The surface this nanobody covers on the XisI protein-like protein spans a helix, the strand region beside it and the neighbouring loops, offering nonpolar patches, charged side chains and accessible backbone. Every structure here is predicted, and every verdict on binding is computed from those models rather than measured.

Target: MDKLERYRQCICKFLAEQSVGENNEPDMECQLIFDGEHVRVASPLENHYQLLDIGWQGLKRVYNCFIHLDIKDNKIWIQRNLTEVNIAQELVNRGIPPEDIVLGLHPPYKRPYTGYGVPSATVLSHSSQRSV

Starting nanobody: QVQLVESGGGLVQAGGSLRLSCAASESISSFFPMGWFRQAPGPEREFVATILINIDFTYYRNSVKGRFTISRDNAKNTVYLQMNNMKPEDTAVYYCAAGGLSGFTKESGYTYWGQGTQVTVSS

Numbering is sequential along each chain, with no antibody scheme. At the outset, CDR2 residues I55 and F57 lie along the target helix, CDR1 residue F32 meets target F34 and A42, and CDR3 reaches from target A16 and V20 across to Q31, H38 and V39. Each step edits the best design so far, called the reference.

## Step 1: Position 31

Changing F to R at position 31 has a negative predicted effect. This CDR1 ring only grazes target V39 and R40, yet with arginine the nanobody cannot be placed reliably. A positive charge near target R40 may be unwelcome. The starting design remains the reference.

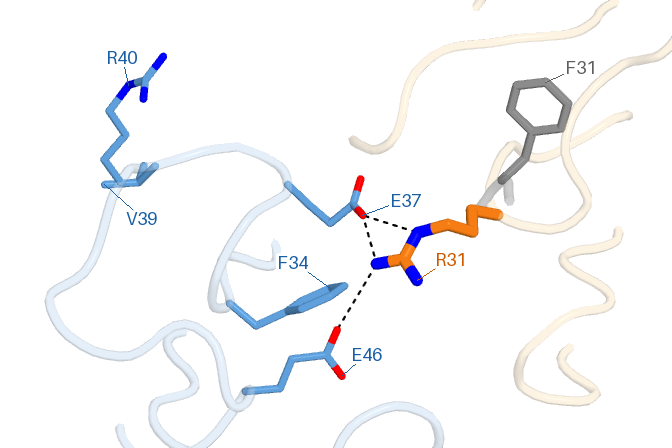
F to R at position 31, with the old side chain gray, the new one orange, and target residues including V39 and R40 blue. Throughout, dashed lines are the polar contacts of just the one model drawn; some don't hold up in repeat predictions, and the text doesn't count them.

## Step 2: Position 103

For G to I at position 103, the predicted effect is neutral. In CDR3, glycine just brushes target C30, whereas isoleucine rests against E29 and Q31 on the same strand. Binder S102 shifts its packing from target Q31 to L32 and hydrogen-bonds to that backbone. The new contacts bring no net gain, and the edit is dropped.

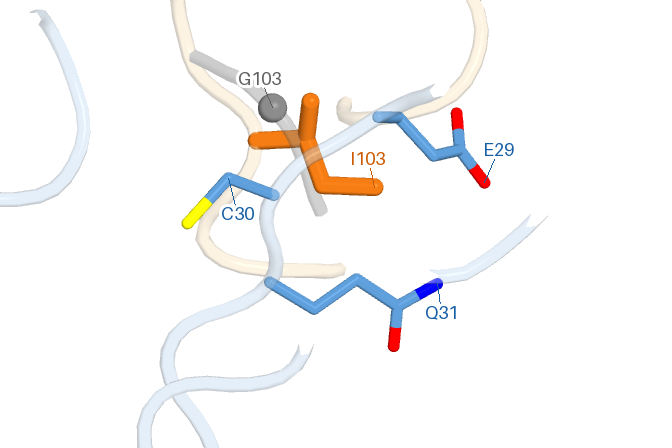
G to I at position 103, beside target E29, C30 and Q31.

## Step 3: Positions 56, 59 and 104

Together, D to E at position 56, Y to P at position 59 and F to W at position 104 have a strongly negative predicted effect. In the reference, binder Y59 and F104 share target V20, while binder D56 has no stable partner. The variant has no dependable placement. Proline may distort CDR2, or tryptophan may crowd the helix, but the edits cannot be separated.

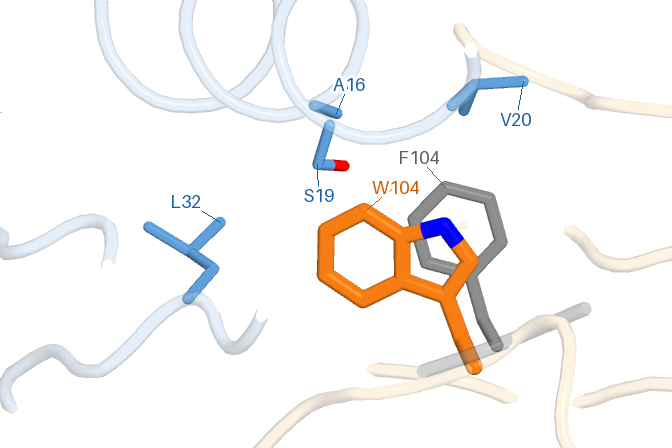
F to W at position 104, with target A16, S19, V20 and L32.

## Step 4: Positions 31, 32 and 52

This step combines F to Y at position 31, F to L at position 32 and L to D at position 52, and the predicted effect is strongly negative. The binder loses the ring that meets target F34 and A42, and gains a charge where its L52 skims target A16. Burying that carboxylate could be costly, though the model is too uncertain to tell.

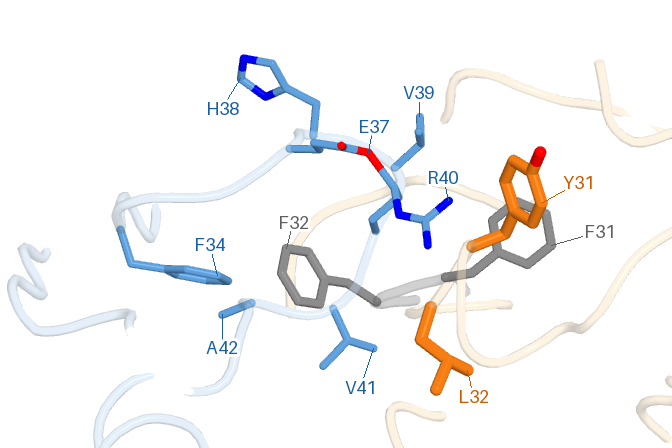
F to L at position 32 and F to Y at position 31, laid onto the earlier design's pose near target F34, R40 and A42.

## Step 5: Positions 31 and 102

With F to D at position 31 and S to K at position 102, the prediction is negative. The edits remove a ring near target V39 and the serine that hydrogen-bonds to target Q31, and no trustworthy pose emerges. Both charges at position 31 have now accompanied a loss, although lysine could be responsible here.

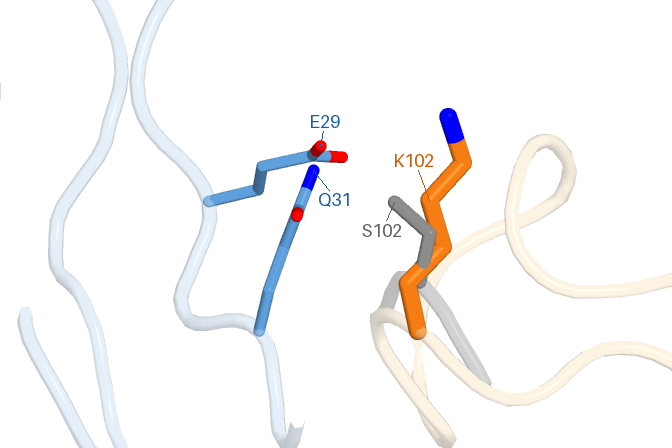
S to K at position 102, near target E29 and Q31.

## Step 6: Position 102

On its own, S to G at position 102 is neutral in the prediction. The hydrogen bond to target Q31 disappears, leaving glancing contact with target E29, C30 and Q31. That bond therefore seems to contribute little, as is common when water can substitute. The reference stands.

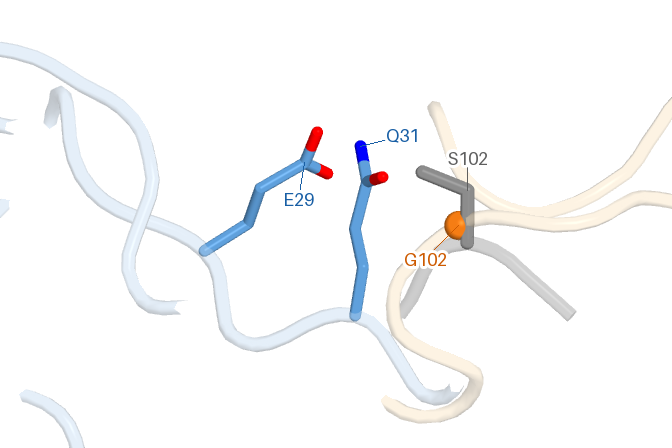
S to G at position 102, next to target E29 and Q31.

## Step 7: Positions 31, 32 and 52

The edits are F to Y at position 31, F to V at position 32 and L to Y at position 52, and their predicted effect is neutral. The pose shifts: binder Y31 hydrogen-bonds to target E5 and leans on P44, binder V32 meets target H38, and binder Y52 grazes target C12. A backbone hydrogen bond also links binder D56 and target K13. This looks like an equivalent arrangement, and it is not kept.

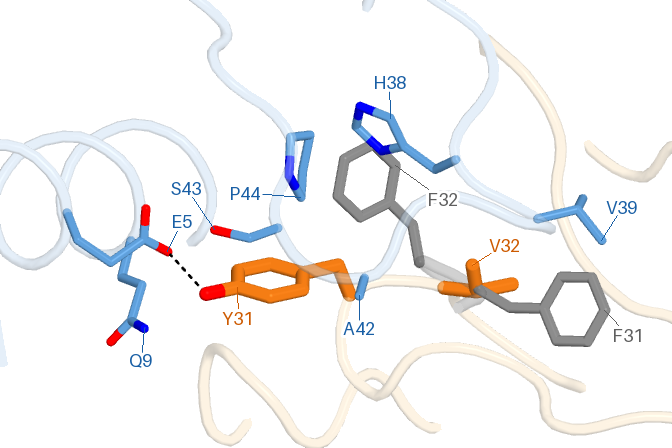
F to Y at position 31 and F to V at position 32, with the old binder laid onto the new pose near target E5, H38 and P44.

## Step 8: Position 99

A negative predicted effect follows from G to S at position 99. This CDR3 glycine makes only faint contact with target H38 and V39, and the serine variant has no reliable pose. The contacts do not explain the loss; perhaps the loop needs glycine's small size or backbone freedom.

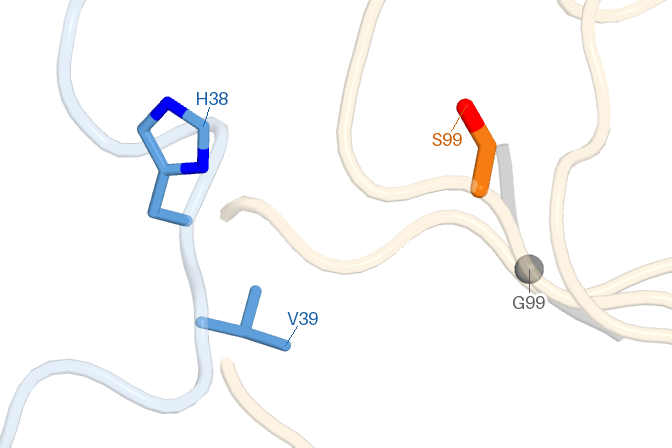
G to S at position 99, by target H38 and V39.

## Step 9: Positions 100, 102 and 103

Combining G to R at position 100, S to G at position 102 and G to I at position 103 gives a positive predicted effect. Position 100 gives up its main-chain hydrogen bond with target H38, while binder G102 forms one with target L32 and binder I103 covers target E29 and Q31. Elsewhere, binder F57 reaches target V20, binder Y59 and K106 bond to the backbone of target G21 and E25 respectively, and binder I55 leaves target Q9.

The edits at 102 and 103 are each neutral alone, so the gain presumably comes from arginine or from the combination reseating CDR3. All three enter the reference.

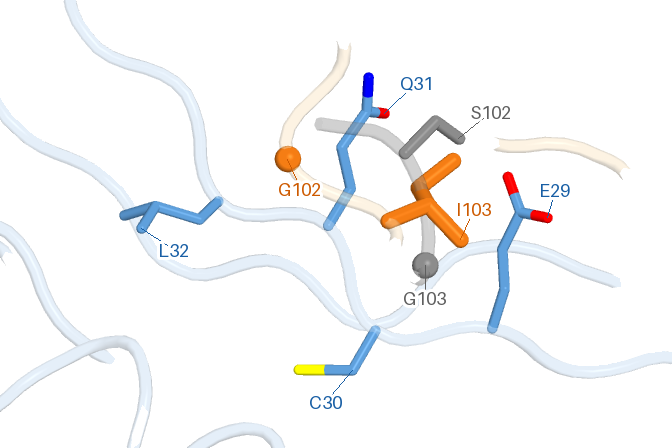
S to G at position 102 and G to I at position 103, along target E29 to L32.

## Step 10: Positions 54 and 107

For N to D at position 54 with E to V at position 107, the predicted effect is positive. Binder N54 hardly reaches target Q9, but aspartate forms a salt bridge with target R40. That arginine also gains packing from binder F32 and a main-chain hydrogen bond with binder R100, while binder L101 settles against target H38. Position 107 has no lasting contact in either form, so the salt bridge is the likelier cause, though it is not isolated. Both edits carry forward.

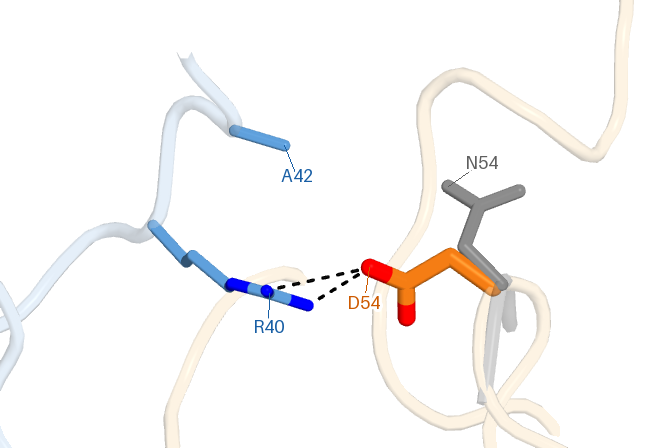
N to D at position 54, with target R40 and A42.

## Step 11: Position 105

Changing T to D at position 105 comes out positive in the prediction. Aspartate keeps threonine's contact with target V20 and adds a hydrogen bond to the backbone of target G21. Carboxylates are good partners for exposed amides, and this apparently outweighs a lost bond between binder K106 and the backbone of target M28. The variant becomes the reference.

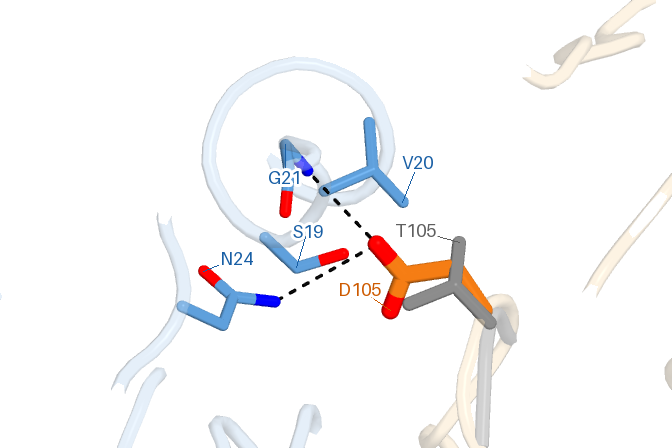
T to D at position 105, beside target S19, V20, G21 and N24.

## Step 12: Positions 100 and 102

Pairing R to N at position 100 with G to K at position 102 has a large negative predicted effect. In the reference these positions make main-chain hydrogen bonds with target R40 and L32; the variant cannot be placed with any certainty. Both variants with lysine at 102 fare poorly, suggesting little room against the strand, although neither tests it alone.

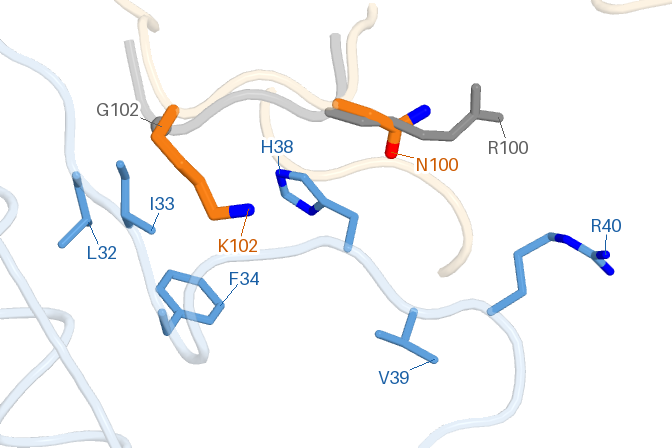
G to K at position 102 and R to N at position 100, near target L32, F34, H38 and R40.

## Step 13: Positions 102 and 106

With G to S at position 102 and K to T at position 106, the predicted effect is strongly negative. Serine hydrogen-bonds to the backbone of target L32 and H38 and touches F34. However, binder R100 loses its bond to target R40, and binder L101 leaves target H38 and V39. Position 106 loses only a faint contact with target M28. Serine is acceptable in the starting loop but may displace its neighbours in this one; threonine could also contribute.

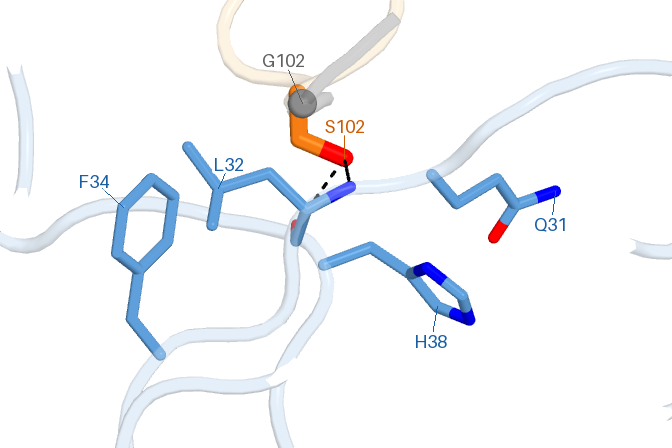
G to S at position 102, among target Q31, L32, F34 and H38.

## Step 14: Position 59

The edit Y to V at position 59 produces a sharply negative predicted effect. Valine still touches target V20 but cannot supply tyrosine's hydrogen bond to the backbone of target G21. Binder D56 also loses its salt bridge and backbone bond with target K13, and binder F57 comes off target V20. Tyrosine seems to hold much of CDR2 in position.

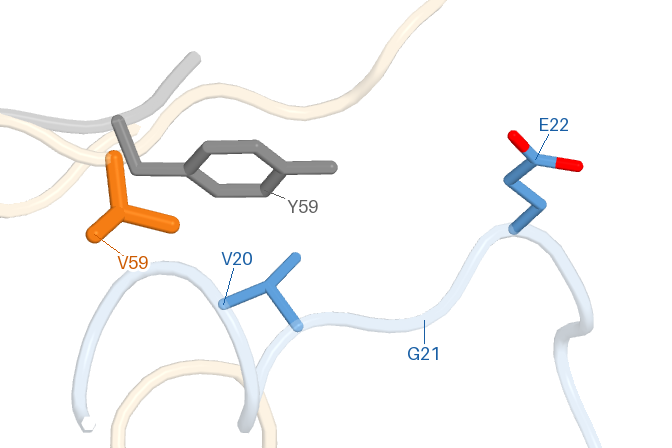
Y to V at position 59, with target V20, G21 and E22.

## Step 15: Position 103

For I to S at position 103, the prediction is strongly negative. Serine hydrogen-bonds to target E29 but gives up the packing across E29 and Q31. Binder L101 loses target V39, while binder F32 gains target L32. Although isoleucine adds nothing in step 2, the remodelled loop appears to rely on its bulk against the aliphatic stems of these polar residues.

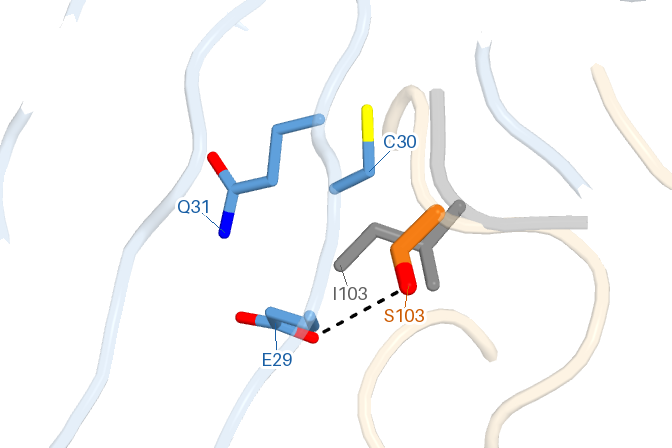
I to S at position 103, beside target E29, C30 and Q31.

## Step 16: Positions 104 and 105

Together, F to Y at position 104 and D to L at position 105 have a strongly negative predicted effect. Tyrosine retains target A16 and hydrogen-bonds to S19, but loses V20 and L32. Leucine keeps target V20 without the bond to G21. Among other rearrangements, the salt bridge between binder D54 and target R40 breaks. A hydroxyl in a nonpolar patch, the missing carboxylate, or both may be responsible, and the reference is unchanged.

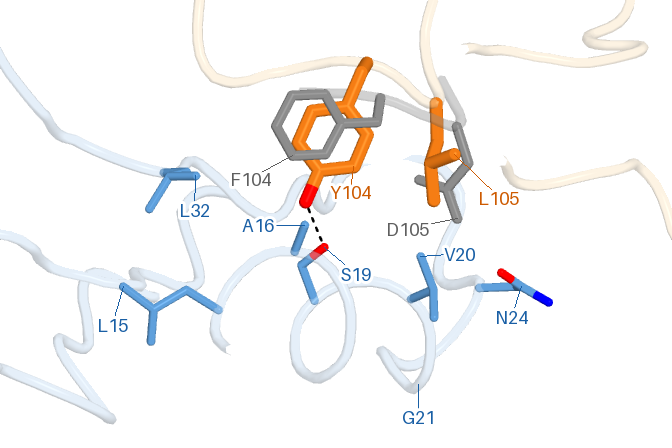
F to Y at position 104 and D to L at position 105, near target A16, S19, V20, G21 and L32.

## What this target wants

The best design is the reference from step 11, with far better predicted binding than the start. It carries D54, R100, G102, I103, D105 and V107.

Final nanobody: QVQLVESGGGLVQAGGSLRLSCAASESISSFFPMGWFRQAPGPEREFVATILIDIDFTYYRNSVKGRFTISRDNAKNTVYLQMNNMKPEDTAVYYCAAGRLGIFDKVSGYTYWGQGTQVTVSS

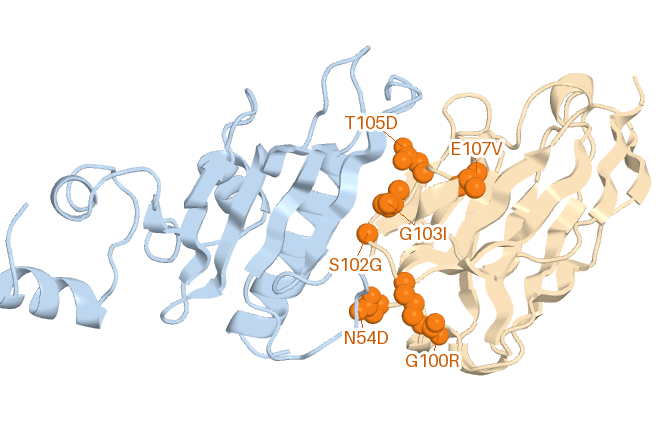
The final complex, with the target pale blue, the binder pale orange and side chains that differ from the start as orange spheres.

The predictions favor a nonpolar core: binder I55 and F57 along the helix, F104 against target A16, V20 and L32, binder F32 against target C12, F34 and R40, and binder L101 on target H38 and V39. Around it, they favor acidic residues at binder positions 54 and 56, facing target R40 and K13, and a tyrosine at 59 and aspartate at 105 that both touch target V20 and bond to the G21 backbone.

In CDR3, the models favor R100, G102 and I103 as a set, with main-chain bonds to target R40 and L32 and hydrophobic bulk over target E29 and Q31. They disfavor arginine at binder position 31, serine at 99, and the smaller valine at 59 or serine at 103. Combined edits also caution against enlarging G102 in this loop or replacing F104 with a bigger or more polar ring. A new hydrogen bond is a poor predicted trade when it costs the surrounding packing.